Engineer: The site on this plasmid stabilization protein from Actinomycetes mixes hydrophobic side chains with acidic and basic ones across helices and strands. How can a nanobody cover the greasy parts while accommodating both charges?

The target sequence: MTYKVEIARRAAKVVTSLDKPVRRRVLAAIEALADDPRPPGCKKLAGADNAWRVRAAKDYRIVYEIHDQVLLVTVIDVGHRREIYR

The starting nanobody: QVQLVESGGGSVQAGGSLRLSCAASGNTLTLLAMGWFRQGPGKEREGVASIFPLDGRTYYTDSVKGRFTISQDNAKNTIYLQMNSLKPEDTAMYFCAGSQVWFRGGLAVEKYQYWGRGTQVTVSS

Here is the predicted structure of the unmutated complex.
């Protein structure tokens, strides 16, 4: 079962600012969410209605929503672990 | 809303070259894929080439590999199709398309939500 993946403008801006090796790993992790939106190591974020996060590259996190009824993952944020948990 | 405007079409003799341009405007969602599609007389619309701006991946249909090159402006919002060694079978209406979804593969028509009006390319023998 394959999900569609959308990337919000804020997250896309962060991706374009990453060094190429980090960007590649972040995009690979985003792409993997299409096949499995709940991979090992994902966490549902407390206090948010529909926000999940996975790790990508050493210090980066991908925050996303899962919409099972329409088979959609929306990546809403990408950031360094110190920034994304503010 | 995203609007796509193609330019650069025209008539050329076989062996010639053309460069198509597609400018995207609008601002509500990120285009994660852009591409060129074509439709010849009595044929289905088919994918020609696509690019994923975030990582620069490109895809080409087999019949244009080595002859066509898709590229993007570093400032974004514009893609190009350089068409070299043109053949009569390349004659078609060429459409620019955009997708707001990130997907594997690059030429599936159903993955693209935004379409330009098209620009005609005619290659004569």
């Amino acid at each position: 079962m394959t999900y569609k993946v959308e990337i919000a403008r804020r997250a896309a801006k962060v991706v374009t600012s990453l060094d190429k090796p980090v960007r590649r790993r972040v995009l690979a992790a985003i792409e993997a969410l299409a096949d499995d939106p709940r991979p090992p190591g994902c966490k549902k974020l407390a206090g948010a209605d529909n926000a999940w996060r996975v790790r990508a590259a050493k210090d980066y996190r991908i925050v996303y929503e899962i919409h099972d009824q329409v088979l959609l993952v929306t990546v809403i944020d990408v950031g360094h672990r110190r920034e994304i948990y503010r | 809303q995203v609007q796509l405007v193609e330019s650069g079409g025209g008539s050329v003799q076989a062996g010639g070259s053309l460069r198509l341009s597609c400018a995207a405007s609008g601002n509500t969602l990120t285009l994660l894929a852009m591409g060129w599609f074509r439709q010849g007389p009595g044929k289905e619309r088919e994918g020609v080439a696509s690019i994923f701006p975030l990582d620069g991946r490109t895809y080409y249909t087999d019949s244009v590999k080595g002859r066509f090159t898709i590229s993007q402006d570093n400032a974004k919002n514009t893609i190009y199709l350089q068409m070299n060694s043109l053949k009569p079978e390349d004659t078609a209406m060429y459409f620019c398309a955009g997708s707001q979804v990130w997907f594997r593969g690059g030429l599936a028509v159903e993955k693209y939500q935004y379409w330009g009006r098209g620009t005609q390319v005619t290659v004569s023998s």

Analyst: The structures and binding effects discussed here all come from prediction rather than measurement. Numbering runs sequentially along each chain, without an antibody scheme. Initially, CDR1 lies against target Ile7 and Ala12, CDR2 meets Leu27 and Glu31, and CDR3 reaches from the strand at Lys4 and Val5 to the helix at Asp35.

Engineer: In CDR3, Val101 rests against target Lys4. What does Val101His do?

Analyst: It is predicted to strengthen binding, and this design becomes the incumbent. Histidine keeps the Lys4 contact and also reaches target Glu6, so a larger, polar ring may suit this charged stretch of strand better.

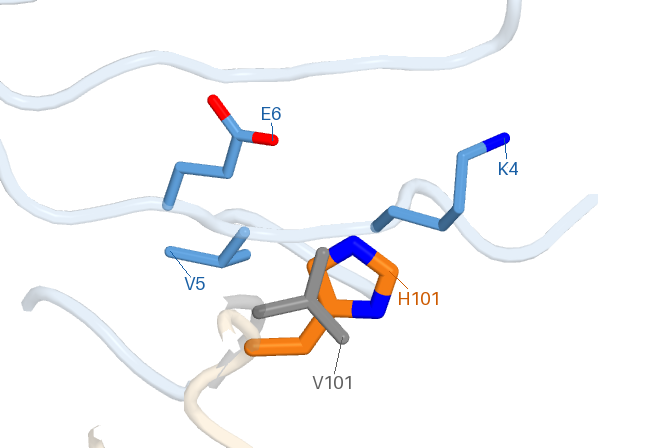
Val101His beside target Lys4, Val5 and Glu6, with the old side chain gray, the new one orange and target residues blue. Throughout, dashed lines are the polar contacts of just the one model drawn; the text goes by what most predictions agree on, which may be fewer bonds.

Engineer: Arg57 in CDR2 forms a salt bridge with target Glu31. How does Arg57Phe fare?

Analyst: It underperforms badly in silico. Phenylalanine leans on target Arg24 instead, which probably cannot repay the loss of the charge pair.

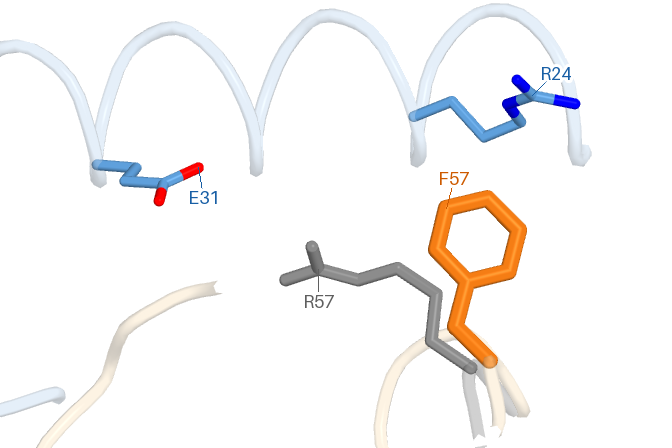
Arg57Phe with target Arg24 and Glu31.

Engineer: What about His101Lys/Trp102Tyr? His101 touches target Lys4 and Glu6, while Trp102 makes a backbone hydrogen bond to target Val5 and contacts Val5, Ile7, Leu27 and Glu31.

Analyst: The pair is predicted to be very harmful. No reliable bound arrangement emerges, so there are no new contacts to interpret, and neither mutation can be blamed alone.

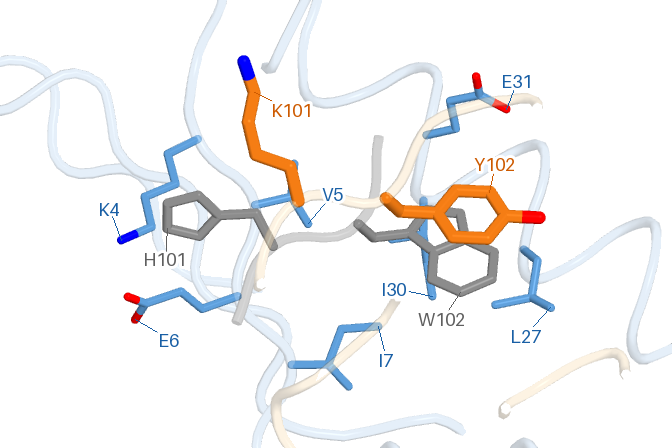
His101Lys/Trp102Tyr with target residues including Lys4, Val5, Glu6 and Glu31.

Engineer: Leu29 in CDR1 lies against target Arg9. What happens with Leu29Thr?

Analyst: Predicted binding is essentially unchanged, and the incumbent stays. Threonine only grazes Arg9, suggesting that this contact matters little in the present design.

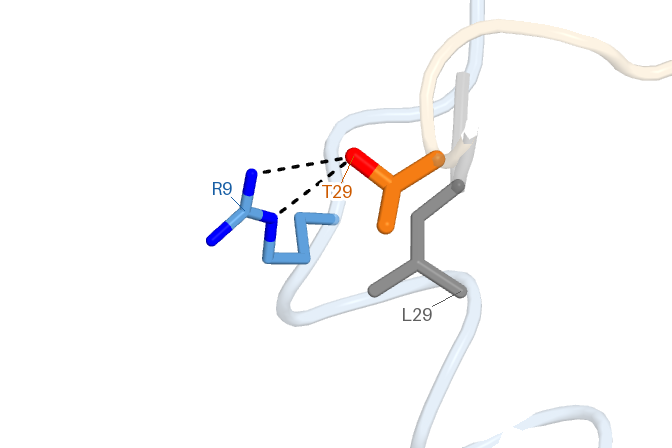
Leu29Thr beside target Arg9.

Engineer: And Leu54Arg, where the CDR2 leucine meets target Leu27?

Analyst: That is predicted to weaken binding sharply, leaving no dependable pose. A plausible cause is the cost of stripping water from a charged group next to a hydrophobic patch.

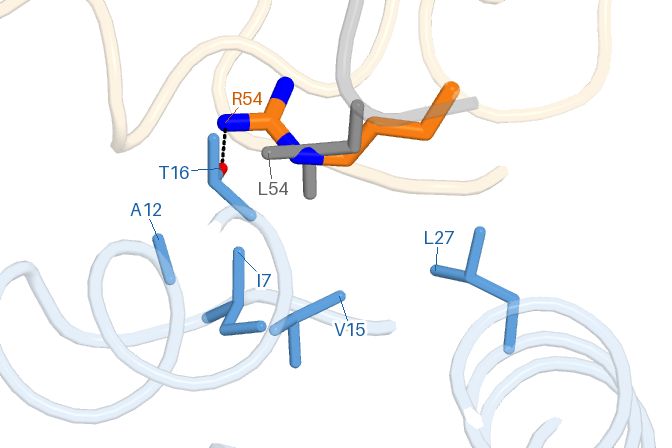
Leu54Arg with target Ile7, Ala12, Val15, Thr16 and Leu27.

Engineer: At that same contact with Leu27, what does Leu54Ile give?

Analyst: It is predicted to be harmless but no improvement, so leucine remains. Isoleucine touches target Ala12 and Val15 as well as Leu27. Similar size and hydrophobicity seem to make the isomers interchangeable here.

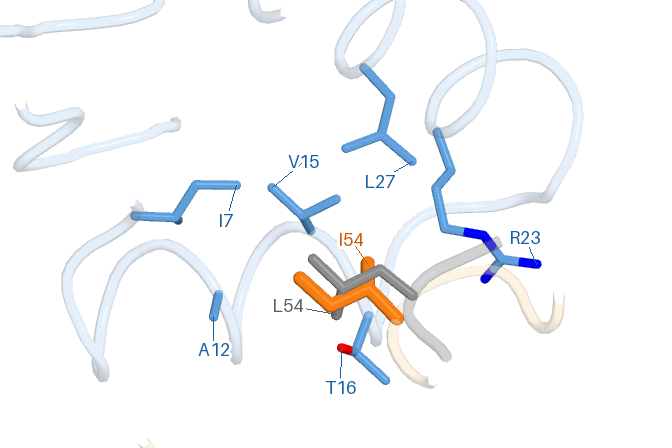
Leu54Ile with target residues including Ala12, Val15 and Leu27.

Engineer: Leu32Tyr/Trp102Arg changes a CDR1 leucine lying on target Glu6 and Ile7, plus the tryptophan spanning the target's strand and helix. What is the result?

Analyst: The design greatly underperforms the incumbent in silico and cannot be placed with confidence. Arginine may be a poor substitute for the broad indole ring, but the tyrosine could also be responsible.

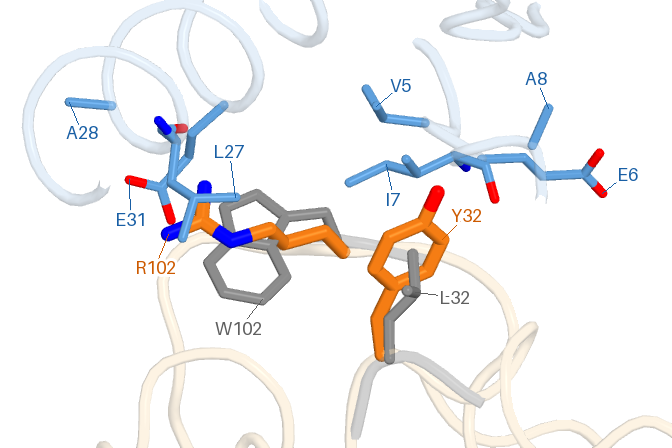
Leu32Tyr/Trp102Arg laid onto the earlier design's pose, with target residues including Val5, Glu6, Ile7 and Glu31.

Engineer: Asp55 in CDR2 also sits against target Leu27. How about Asp55Thr?

Analyst: Binding is predicted to weaken greatly. The modelled placement is too uncertain for contacts to explain why.

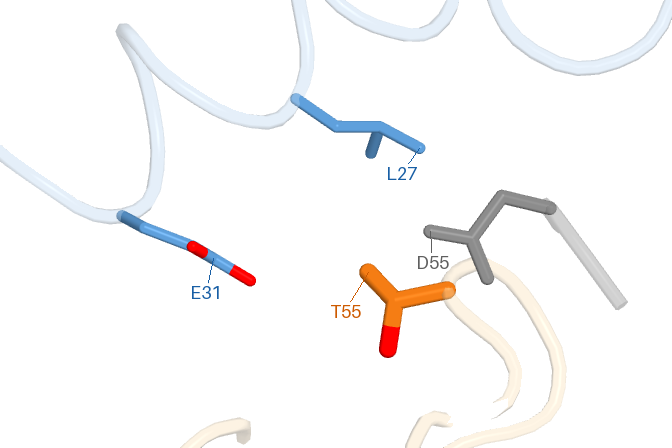
Asp55Thr with target Leu27 and Glu31.

Engineer: Back at binder Leu29, next to target Arg9, what does Leu29Gln do?

Analyst: It ties with the incumbent in silico and is not kept. Glutamine maintains the Arg9 contact, and binder Gln100 gains a hydrogen bond to target Glu6. Position 29 appears to tolerate a neutral polar side chain.

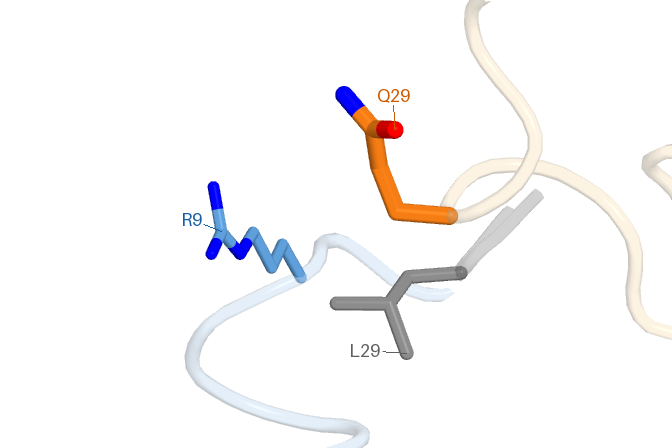
Leu29Gln beside target Arg9.

Engineer: Neither Ala33 in CDR1 nor Lys111 in CDR3 has a consistent target contact. What comes of Ala33Phe/Lys111Glu?

Analyst: The pair is predicted to strengthen binding greatly, and both mutations join His101 in the incumbent. Glu111 settles against target Lys4 and forms a salt bridge, while Phe33 makes no lasting target contact. Elsewhere, binder Leu29 gains target Lys13, binder Phe52 gains Leu27, and Trp102 trades its packing against Val5 and Leu27 for Ala34. Binder Arg104 loses a salt bridge to Glu31. The charge reversal is an attractive explanation, but phenylalanine might help shape the loops, and their effects are not separated.

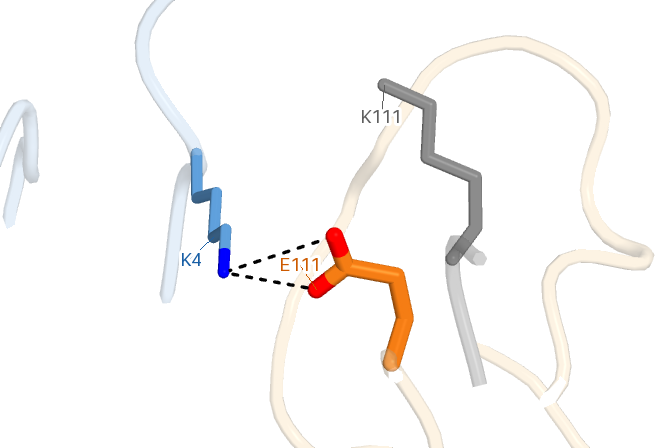
Lys111Glu beside target Lys4.

Engineer: Binder Asp55 now touches Leu27 with its negative charge near target Glu31. What about Asp55Gly?

Analyst: The predicted effect is neutral, so aspartate stays. Glycine hardly reaches Leu27, while binder Thr30, Phe52 and Trp102 pick up target Ile7, Glu31 and Val5, respectively. Relief of repulsion may offset the lost side-chain packing.

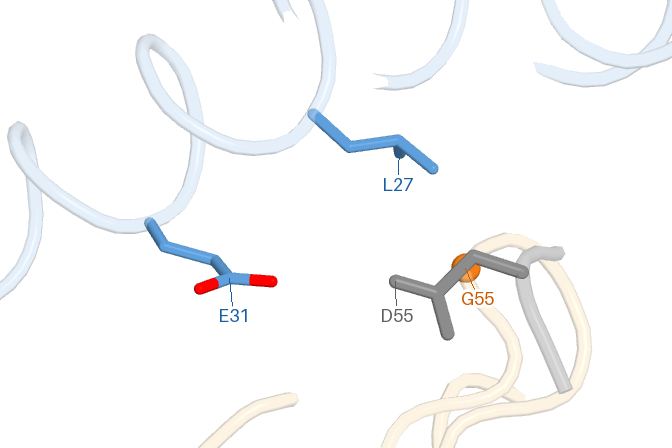
Asp55Gly with target Leu27 and Glu31.

Engineer: Leu29Gly/Asp55Thr replaces that aspartate along with the leucine lying on target Arg9 and Lys13. How does it compare?

Analyst: It underperforms by a wide margin in silico. Gly29 just brushes target Ala12, Thr55 still meets Leu27, and binder His101 loses Lys4, although Trp102 regains Val5. Removing the leucine may cost packing, but Asp55Thr alone is already predicted to be very harmful in the earlier background, so glycine need not be the cause.

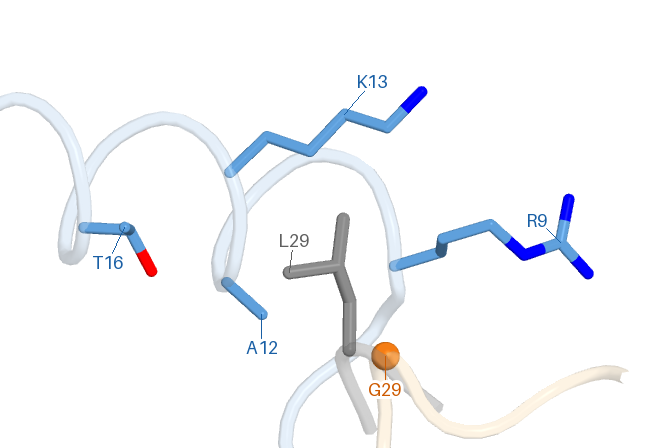
Leu29Gly with target Arg9, Ala12, Lys13 and Thr16.

Engineer: Phe52 in CDR2 contacts target Leu27, and Trp102 lies on target Glu31 and Ala34 while bonding to the Val5 backbone. What does Phe52Ser/Trp102Leu do?

Analyst: It is predicted to weaken binding severely. Ser52 has no stable target contact, and binder Thr30 and Leu32 lose Arg9 and Glu6, respectively. Leu102 keeps the backbone bond and touches target Val5, Ile30 and Glu31. Giving up both aromatic rings probably leaves the helix less well covered.

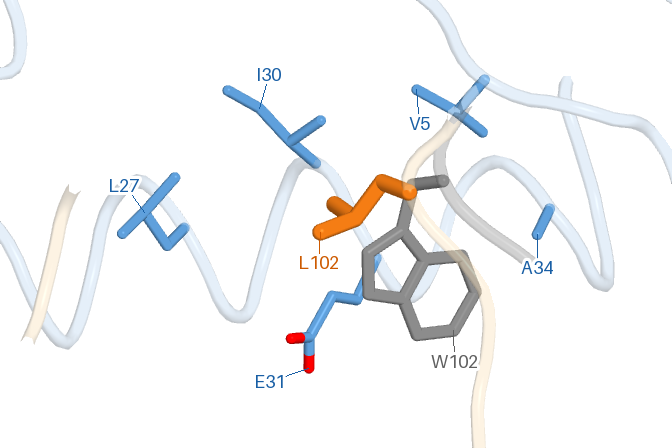
Trp102Leu from the paired design, with target Val5, Leu27, Ile30, Glu31 and Ala34.

Engineer: And Trp102Leu alone, starting from those same tryptophan contacts?

Analyst: It underperforms in silico too, though less severely, which suggests that Phe52Ser adds its own cost in the pair. Leucine again keeps the backbone bond and meets Val5, Ile30 and Glu31, but misses Ala34, and binder Glu111 loses its packing against Lys4. Hydrophobicity alone apparently cannot replace the indole's size and shape.

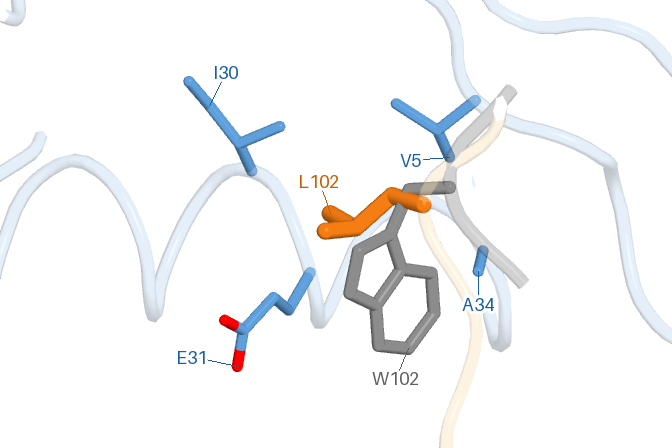
Trp102Leu with target Val5, Ile30, Glu31 and Ala34.

Engineer: Trp102Met/Glu111Gln changes that tryptophan and the glutamate paired with target Lys4. What follows?

Analyst: This combination is predicted to be harmful. Methionine makes the same contacts as leucine, Gln111 no longer holds Lys4, and CDR1 loses packing against target Arg9 and Lys13, though its Thr30 gains a hydrogen bond to the Ile7 backbone. The missing ring and the missing salt bridge could each contribute.

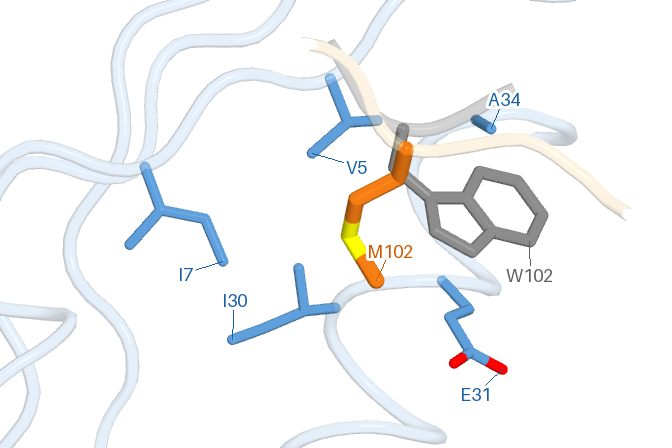
Trp102Met with target Val5, Ile7, Ile30, Glu31 and Ala34.

Engineer: What about Asp55Leu, at the aspartate beside target Leu27 and Glu31?

Analyst: It is predicted to be harmless, without displacing the incumbent. Leucine contacts target Arg24 and Leu27, and Trp102 regains packing with Val5. Since glycine and leucine are both tolerated, position 55 seems not to need a charge. Threonine's branching near the backbone might explain its result, though its solo comparison uses an earlier incumbent.

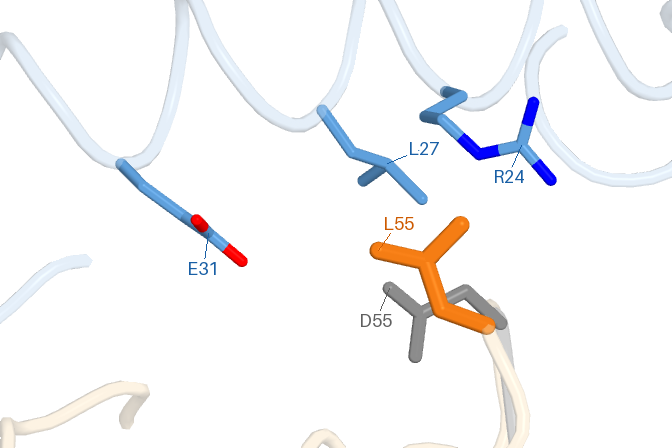
Asp55Leu with target Arg24, Leu27 and Glu31.

Engineer: With binder Trp102 engaging target Val5, Glu31 and Ala34, how does Trp102Asn fare?

Analyst: Predicted binding weakens drastically. Asparagine scarcely touches Val5, the backbone bond disappears, and CDR1 contacts rearrange. A small polar side chain probably cannot hold the loop against the strand, as the hydrophobic leucine and methionine still do.

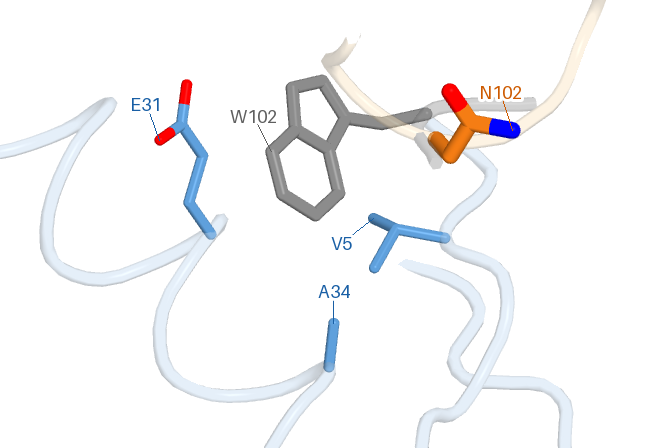
Trp102Asn with target Val5, Glu31 and Ala34.

Engineer: Binder Leu54 currently touches target Leu27, and its backbone hydrogen-bonds to target Arg23. What does Leu54Tyr do?

Analyst: This design outperforms the incumbent in silico and takes its place. Tyrosine spans target Ile7, Val15, Thr16 and Leu27, without the Arg23 bond, and binder Thr30 gains Ile7. The ring likely fills this mostly hydrophobic patch more fully than leucine or isoleucine, without bringing arginine's charge.

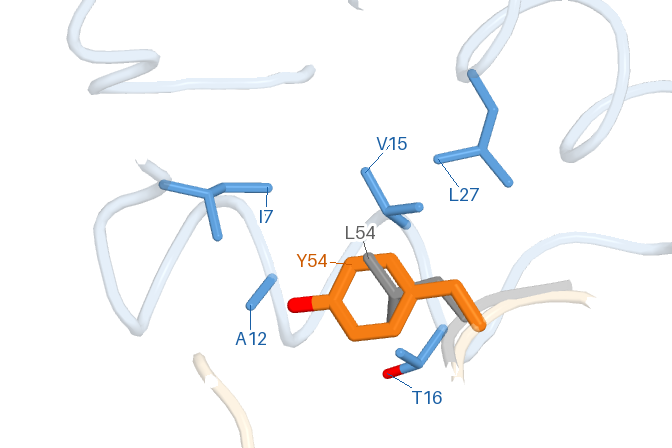
Leu54Tyr with target Ile7, Ala12, Val15, Thr16 and Leu27.

Engineer: Binder Leu29 now nestles against target Arg9, Ala12 and Lys13. And Leu29Lys?

Analyst: The mutation is predicted to be harmful and is dropped. Lysine makes only glancing contact with target Ala12, Lys13 and Thr16. Given the earlier tolerance of threonine and glutamine, repulsion from Arg9 and Lys13 is a plausible cause.

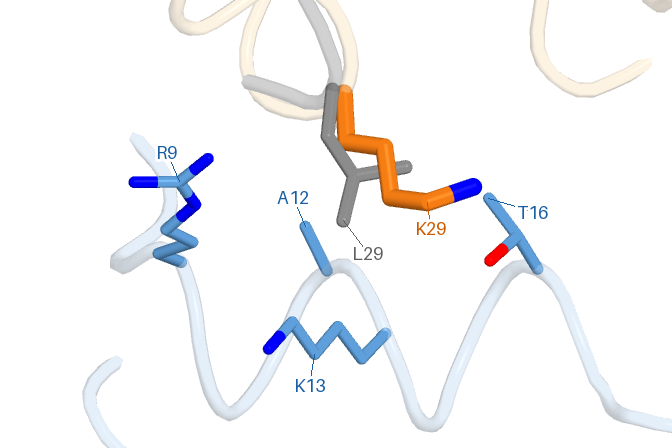
Leu29Lys with target Arg9, Ala12, Lys13 and Thr16.

Engineer: Which design is best overall?

Analyst: The one carrying Ala33Phe/Leu54Tyr/Val101His/Lys111Glu. It far outperforms the starting nanobody in silico, and its interface is predicted with confidence.

Its sequence: QVQLVESGGGSVQAGGSLRLSCAASGNTLTLLFMGWFRQGPGKEREGVASIFPYDGRTYYTDSVKGRFTISQDNAKNTIYLQMNSLKPEDTAMYFCAGSQHWFRGGLAVEEYQYWGRGTQVTVSS

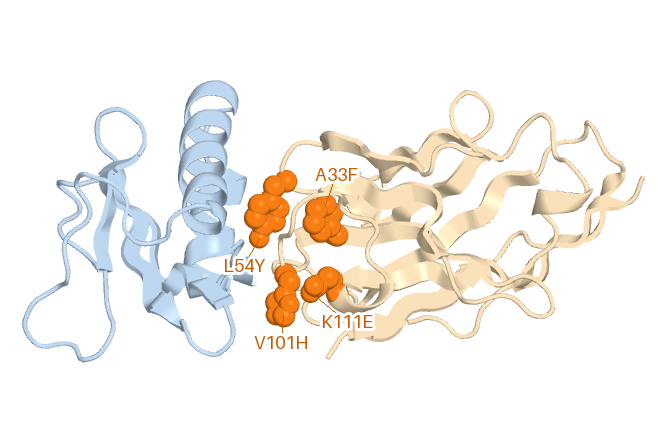
The whole final complex, with the target pale blue, the binder pale orange and side chains that differ from the start as orange spheres.

Engineer: So what does this target want from a binder?

Analyst: The predictions favor an aromatic core flanked by complementary charges. Binder Trp102 bonds to the target's Val5 backbone and covers Val5, Glu31 and Ala34, and every design replacing it underperforms. Position 54 suits a bulky uncharged residue, with tyrosine the best of those tried, and Phe52 appears to help cover target Leu27.

Around that core, binder Arg57 pairs with target Glu31, Arg104 with Asp35, and Glu111 with Lys4, although only Arg57 is examined by a mutation of its own, and Glu111's gain comes together with Phe33. Histidine is favored over valine at binder position 101, beside Lys4. Binder positions 29 and 55 are more permissive. The predictions argue against positive charge at 29 or 54, threonine at 55, trading the Arg57 salt bridge for a hydrophobic contact, and shrinking the aromatic side chains at 102 and probably 52.